Client: The target is the phosphocarrier protein HPr, from the Terrabacteria group.

Target sequence: MIETTVTIREKVGLHARPAADLVQLAAKLPCRITVEAGGKKADAKSILQVMALGIKFGQDLTVRADGEGEAAALEQIVALLGAEQ

Starting nanobody: QVQLQESGGGLVQAGGSLRLSCAASGRTSSIYEMGWFRQAPGKEREFVAAINYITGTTYDADSVKGRFAISRDNAKNTVYLQMNSLKPEDTAVYYCAAVIHTRYRDKPFFEVYWGQGTQVTVSS

Folding the sequences together gives this model.
């Protein structure tokens, strides 16, 4: 299991479209992806849980990858979350 | 479009049980996930439980783990929330949510639909 922290640069935070992008990527990955902010945790493969985090622009999000391909998976997730729109 | 109707709420004593139901109607063929949120007065809406329709995986919030269980019927248009060992802090309006996997401009997309809510009140 490996983890890192990403500052959310999406102006609208992590809801609607950015949440869908995250979940679609995570769903293709072979390992477990968990995200956490503000004391709340979410499975990145669950739209409802990711939306429930209520992440806003500028907040830090901890991303954890555990399992097969965890290093490559974490890199992909971090690249997605760090991109500005 | 999808409509969601919650039912099963009510007044119950602490330690008691309730079973909420959420029936989905309309364009339901591509349900990806269904679940429950709750909102107490003066608080933000919080996640309670969900079930993924692709894998069958269920999720529970830590505050309800071991006490609440989400399930679905064989027709897969209705989900249930079995709530046991209820506490006064479980008092809230409970909302059903459904996630529909669809396409937008030829790309995969998720739409989220919400019910109108059902009140659960747990007295001490």
């Amino acid at each position: 299991m490996i983890e890192t922290t990403v500052t959310i640069r999406e102006k609208v935070g992590l809801h609607a479209r950015p949440a869908a992008d995250l979940v679609q990527l995570a769903a293709k990955l072979p390992c477990r992806i968990t995200v956490e902010a503000g004391g709340k945790k979410a499975d990145a493969k669950s739209i409802l849980q990711v939306m429930a985090l209520g992440i806003k622009f500028g907040q830090d999000l901890t991303v954890r990858a555990d399992g097969e391909g965890e290093a490559a998976a974490l890199e992909q997730i971090v690249a997605l979350l760090g991109a500005e729109q | 479009q999808v409509q969601l109707q919650e039912s099963g709420g009510g007044l119950v004593q602490a330690g008691g049980s309730l079973r909420l139901s959420c029936a989905a109607s309309g364009r339901t063929s591509s349900i990806y996930e269904m679940g429950w949120f709750r909102q107490a007065p003066g608080k933000e809406r919080e996640f309670v439980a969900a079930i993924n329709y692709i894998t069958g995986t269920t999720y529970d919030a830590d505050s309800v783990k071991g006490r609440f269980a989400i399930s679905r019927d064989n027709a897969k248009n209705t989900v249930y929330l079995q709530m046991n060992s209820l506490k006064p802090e479980d008092t809230a309006v409970y909302y059903c949510a459904a996630v529909i996997h669809t396409r937008y401009r030829d790309k995969p997309f998720f739409e989220v639909y919400w019910g109108q809510g059902t009140q659960v009140t747990v007295s001490s």

Consultant: Every structure and outcome here is computed, and none comes from a measurement.

Client: Numbering each chain sequentially, binder E33 in CDR1 hydrogen-bonds to target S46 and the backbone of I47 and L48, and packs against S46 and L48. How would E33Q change engagement?

Consultant: It is predicted to weaken engagement greatly, leaving no reliable pose. Glutamine is similar in size but neutral, with a donor replacing an acceptor. The site probably favors a carboxylate, which can accept bonds from serine and the backbone amides at the start of a helix.

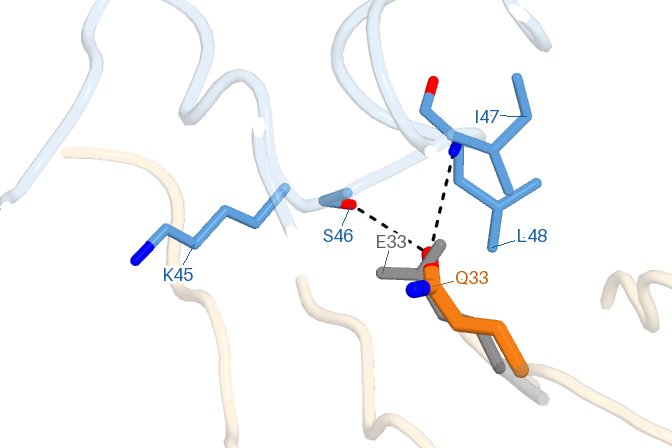
E33Q beside target K45, S46, I47 and L48, with the old side chain gray, the new one orange and target residues blue. The close-ups each come from a single predicted structure, whose polar contacts are dashed; only those that persist from model to model count as bonds in the text.

Client: Binder A97 in CDR3 rests against target L48. Is the A97P mutant a worse binder than the incumbent, our best design so far?

Consultant: No, it is predicted to bind about the same. Proline also rests against L48, so either compact nonpolar residue seems adequate. The starting design stays.

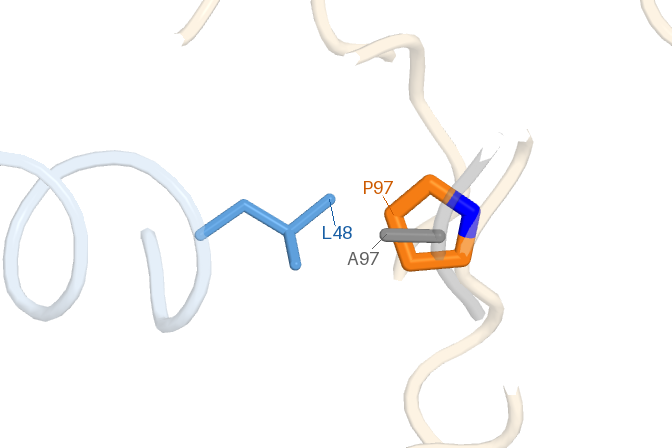
A97P beside target L48.

Client: Binder E33 bonds to the target's S46 to L48 stretch, and V99 in CDR3 touches target I47 and L48. If the incumbent acquires E33I+V99I, which way would binding move?

Consultant: Downward, most likely, and the model finds no dependable pose. Isoleucine's side chain cannot replace the glutamate's hydrogen bonds, which makes E33I the natural suspect, although this pair does not separate the effects.

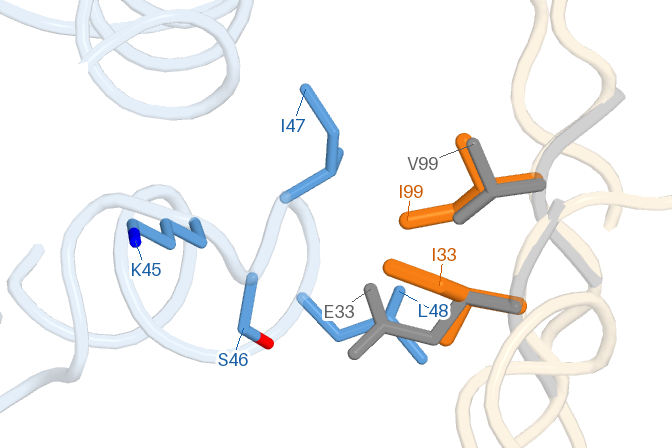
E33I+V99I laid onto the earlier design's pose, near target K45, S46, I47 and L48.

Client: Binder N52 in CDR2 only grazes target K45. What would N52R do to engagement?

Consultant: Predicted engagement is essentially unchanged. Arginine gains a hydrogen bond to the K45 backbone, but restraining a long, flexible side chain may cost as much as the bond returns. N52 stays.

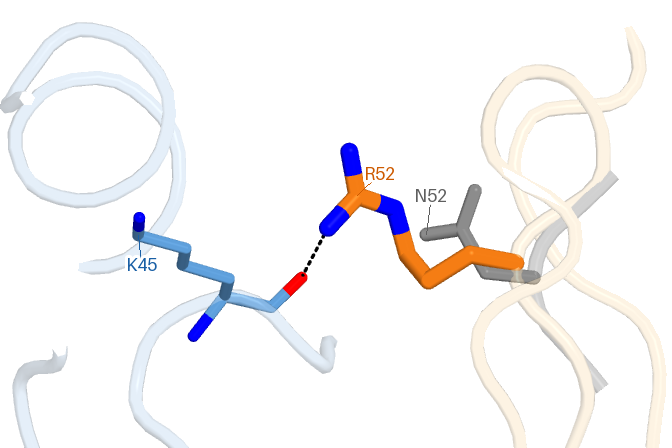
N52R beside target K45.

Client: N52G+V99I changes the binder residue grazing target K45 and the one touching target I47 and L48. Does it bind worse than the incumbent?

Consultant: No, about the same in the model, so it is not kept. G52 has no lasting contact, I99 touches the same residues as valine, and binder A97 loses L48. Isoleucine seems tolerable at 99, which points further toward E33I in the earlier pair.

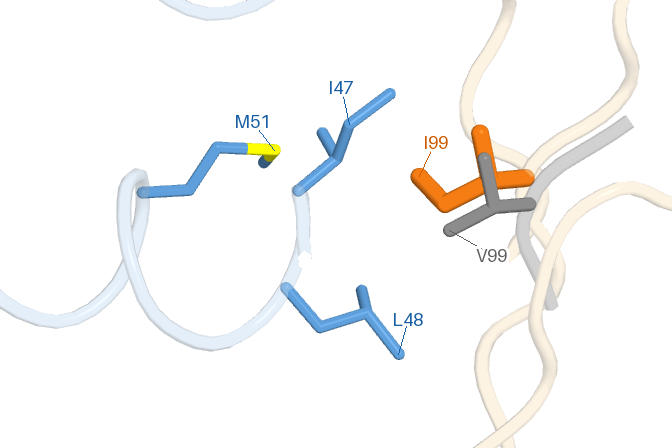
V99I beside target I47, L48 and M51.

Client: Binder P108 in CDR3 lies against Q24, on a target helix. Which way would P108A move binding?

Consultant: Probably nowhere; the prediction stays flat. Alanine trades that packing for a hydrogen bond from its backbone to Q24. Unlike proline it has a backbone NH to offer, and the exchange appears roughly even.

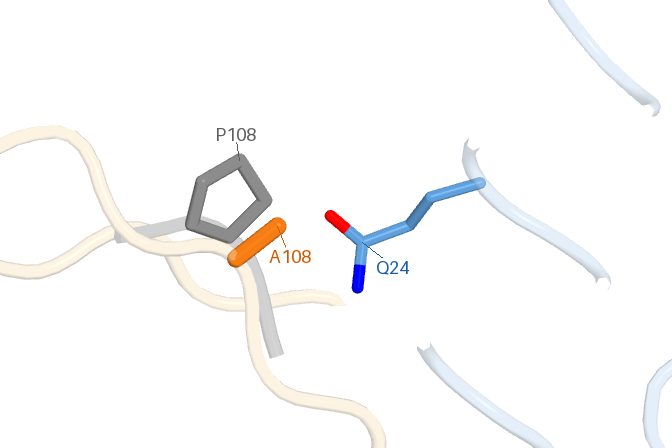
P108A beside target Q24.

Client: Binder Y59 in CDR2 lies against target D43, S46 and Q49. How would Y59W affect engagement?

Consultant: It is predicted to strengthen engagement, and this mutant becomes the incumbent. Tryptophan hydrogen-bonds to D43 and covers D43, K45 and S46, leaving Q49. Its broad ring and NH donor plausibly suit this junction of strand and loop.

Elsewhere, binder E33 gains packing on target I47, and framework E44 forms a salt bridge with target K40. Binder Y32 loses its bond to the target K45 backbone, and F110 loses target Q24, so the gain may not be purely local.

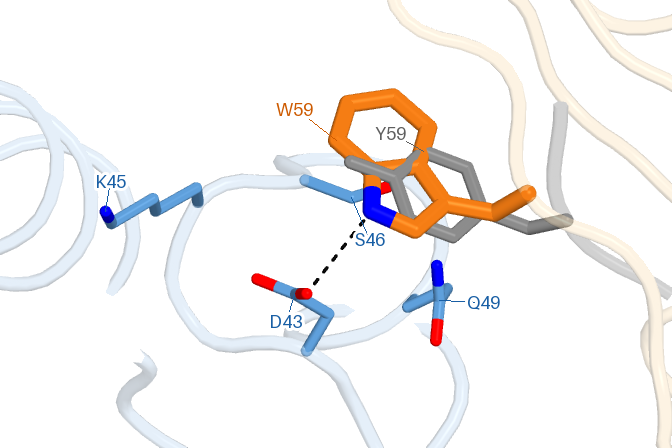
Y59W among target D43, K45, S46 and Q49.

Client: Binder K107 in CDR3 touches target R17, putting like charges close together. Is the K107F mutant worse than the incumbent?

Consultant: No, its predicted binding is about level. Phenylalanine keeps the contact and removes the like charge, so the repulsion may be mild, perhaps screened by water. K107 stays.

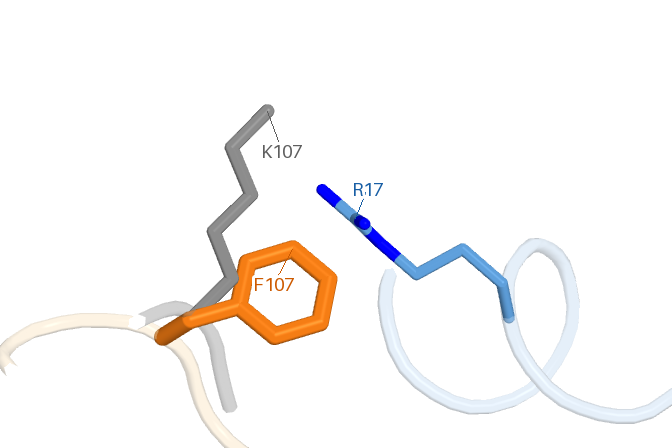
K107F beside target R17.

Client: Binder V99 touches target I47 and L48, and P108 touches target Q24. Suppose the incumbent acquires V99A+P108I. Where does binding go?

Consultant: Upward, most likely, and both substitutions are carried forward. A99 keeps only L48, I108 lies against Q24, and binder V112 now reaches target L48. A smaller residue at 99 may let CDR3 settle differently, or isoleucine may fit Q24 better. Neither can be credited alone.

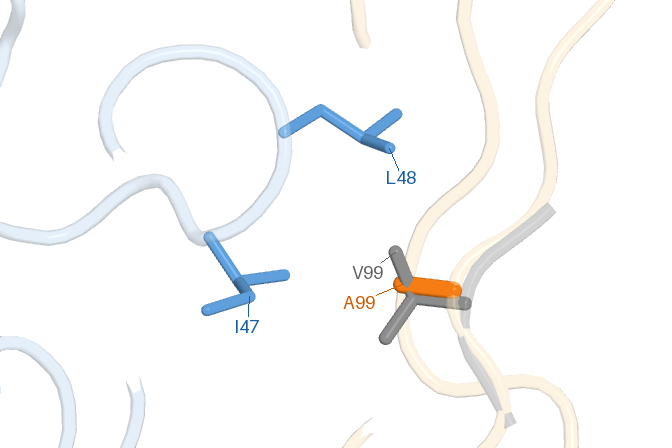
V99A beside target I47 and L48.

Client: Binder Y32 in CDR1 touches target I47, and A99 touches target L48. How would Y32V+A99Y change engagement?

Consultant: It weakens predicted engagement, so the incumbent stands. V32 makes no stable contact, while Y99 touches both I47 and L48. Binder F110 loses I47, and K107 no longer holds its charge near target R17. The ring may be missed at 32, may crowd CDR3 at 99, or both.

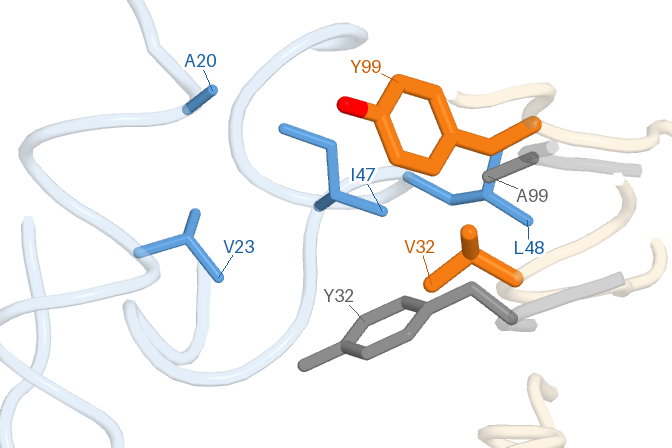
Y32V+A99Y near target A20, V23, I47 and L48.

Client: Binder V112 in CDR3 sits against target L48 and M51. Does V112R make a worse binder than the incumbent?

Consultant: No, it is predicted to bind better and becomes the incumbent. Arginine touches the same residues, with no new hydrogen bond or salt bridge to the target, so the contacts do not explain the gain. Its hydrocarbon stem might cover them while its charged tip stays in water.

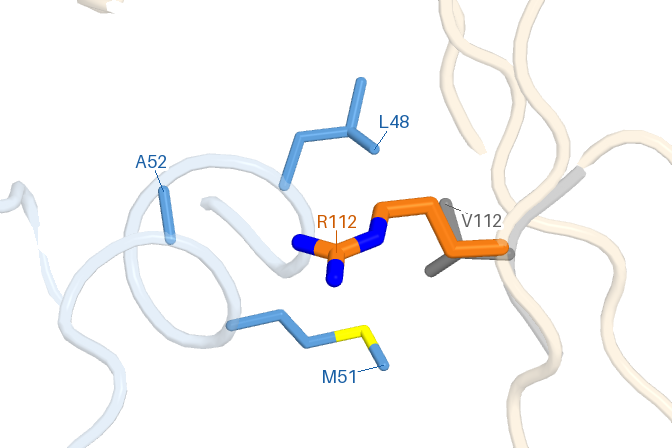
V112R beside target L48, M51 and A52.

Client: Binder E33 still bonds to target S46 and the I47 and L48 backbone, and A97 touches L48. Which way would E33D+A97L take binding?

Consultant: Downward, by the prediction, so neither is kept. D33 retains the bonds to S46 and the I47 backbone, but loses the L48 backbone bond and the packing on I47. L97 touches L48, while binder R112 loses it. Binder Y32 gains target V23 and a bond to the K45 backbone, and W59 gains target Q49, without making up the difference. Aspartate may be too short, leucine too bulky, or both.

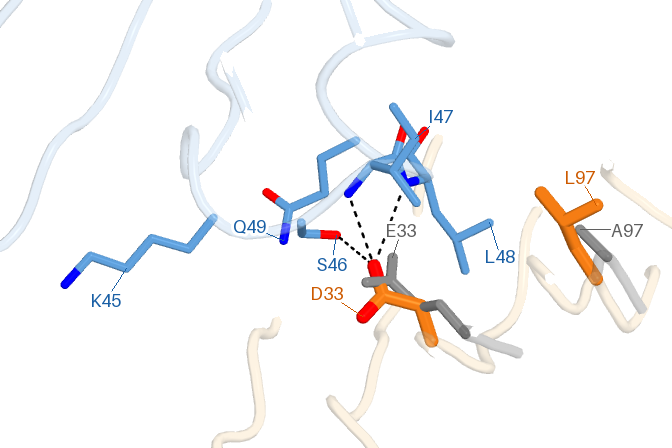
E33D+A97L near target K45, S46, I47, L48 and Q49.

Client: Binder W59 hydrogen-bonds to target D43 and covers D43, K45 and S46. What would W59H do to engagement?

Consultant: The model has it weakening engagement. Histidine touches D43 and S46, but loses K45 and the hydrogen bond. Tyrosine lacks those too, which suggests that tryptophan's size and donor placement matter more than aromatic character alone. W59 stays.

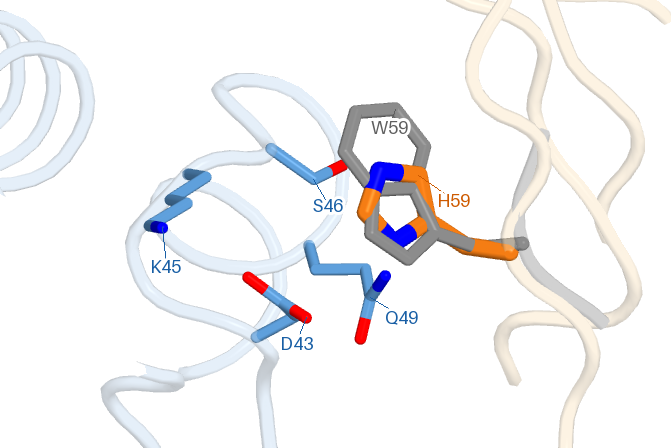
W59H among target D43, K45, S46 and Q49.

Client: Binder G35 in CDR1 just brushes target L48. Is the G35D mutant worse than the incumbent?

Consultant: Yes, it is predicted to bind far worse, with no trustworthy pose. Aspartate probably pushes bulk and charge into the nonpolar space that receives L48. This mutant cannot tell us which matters more.

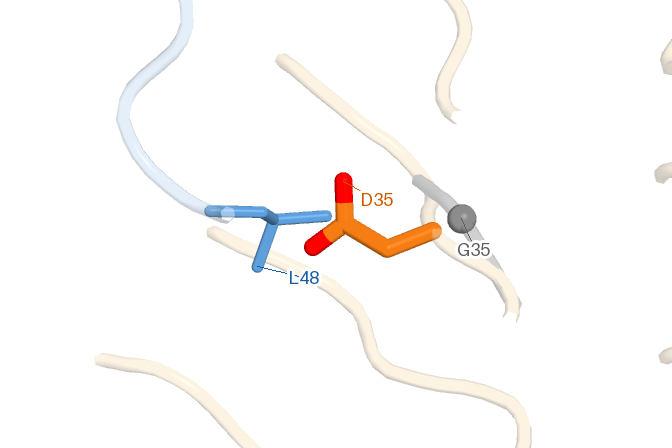
G35D laid onto the earlier design's pose, beside target L48.

Client: Binder A99 touches target L48, while H101 in CDR3 has no regular contact. If the incumbent acquires A99V+H101Y, where does binding move?

Consultant: Probably nowhere, and neither is adopted. V99 regains target I47 alongside L48, and Y101 makes no lasting contact either. Alanine therefore looks inessential at 99. That hints that P108I contributes to the earlier gain, without isolating it.

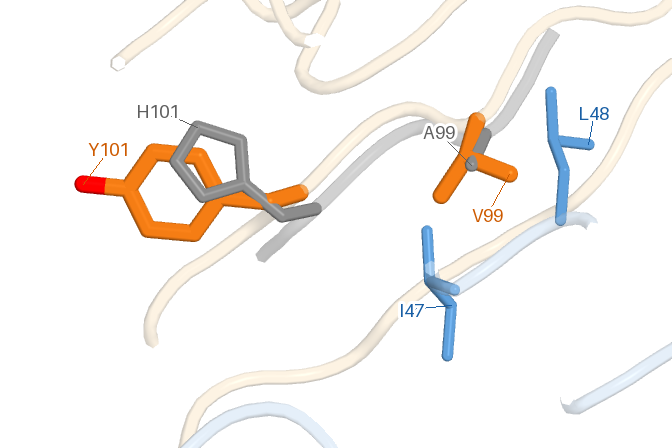
A99V+H101Y with target I47 and L48.

Client: Binder R105 in CDR3 makes no consistent contact with the target. How would R105G change engagement?

Consultant: It leaves predicted engagement about where it is. Glycine makes no steady contact either, so this side chain seems to contribute little. The incumbent stays.

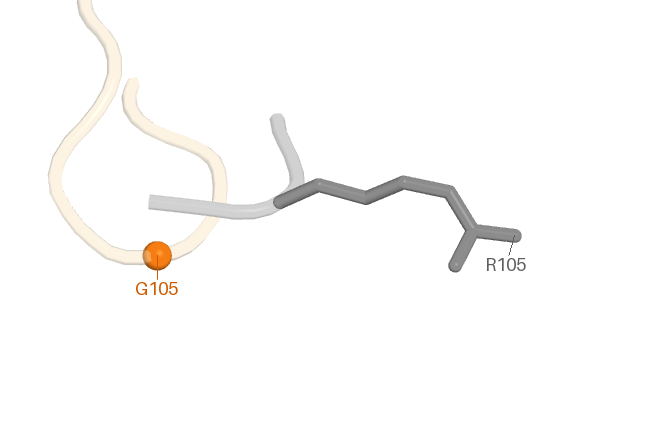
R105G with the old binder laid onto the new pose, and no target residue close enough to draw.

Client: Binder F110 in CDR3 packs against target A20 and I47. Does F110P bind worse than the incumbent?

Consultant: Yes, it is predicted to bind worse. Proline touches target A16 and M51 as well as A20 and I47, but binder I108 loses target Q24. It may reshape the loop or fill the space less well than phenylalanine, so a wider spread of contacts need not help.

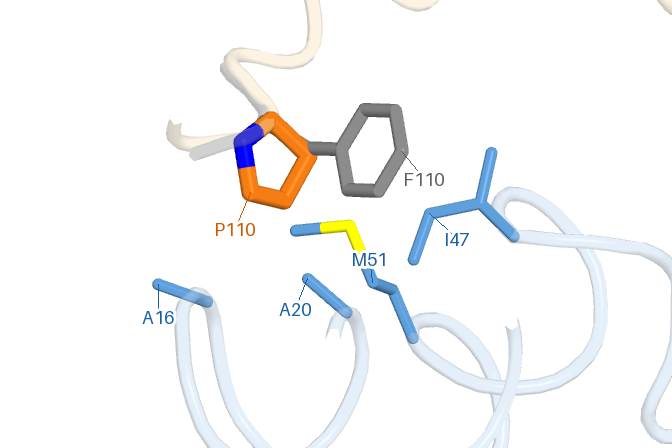
F110P among target A16, A20, I47 and M51.

Client: Which design comes out best overall?

Consultant: The one carrying Y59W+V99A+P108I+V112R. It is predicted to bind far better than the starting design, with a confidently modelled interface.

Its sequence: QVQLQESGGGLVQAGGSLRLSCAASGRTSSIYEMGWFRQAPGKEREFVAAINYITGTTWDADSVKGRFAISRDNAKNTVYLQMNSLKPEDTAVYYCAAAIHTRYRDKIFFERYWGQGTQVTVSS

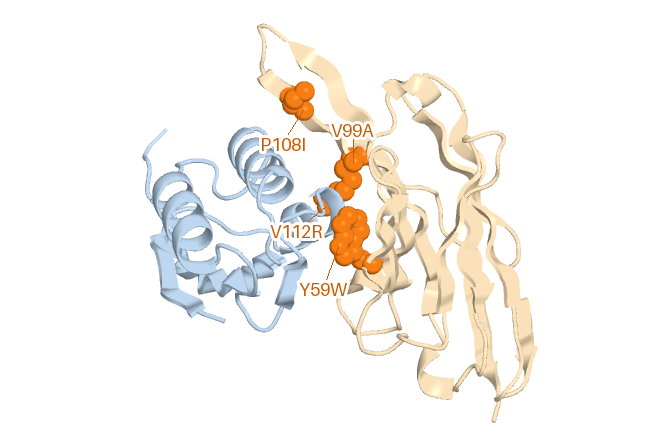
The whole final complex, with the target pale blue, the binder pale orange and side chains that differ from the start as orange spheres.

Client: What does this target want from a binder?

Consultant: The predictions favor glutamate at binder position 33, bonding to target S46 and the backbone of I47 and L48. They also favor tryptophan at 59, covering target D43, K45 and S46 and bonding to D43.

Target L48 appears to want nonpolar surroundings, supplied by binder F37 and small residues at 97 and 99, with glycine leaving room at 35. Arginine is favored over valine at 112, against target L48 and M51. Binder F110 and Y32 cover target I47, and I108 meets target Q24. Framework F47 on target Q49 and E44 paired with target K40 complete the modelled site, though neither they nor F37 are tested.

Binder positions 52, 101, 105 and 107 look tolerant of the substitutions tried. The predictions argue against neutralizing E33, adding aspartate at 35, shrinking W59 or putting proline at 110. Less certainly, since the evidence comes from pairs, they also discourage shortening E33, removing the ring at 32, and placing leucine at 97 or tyrosine at 99.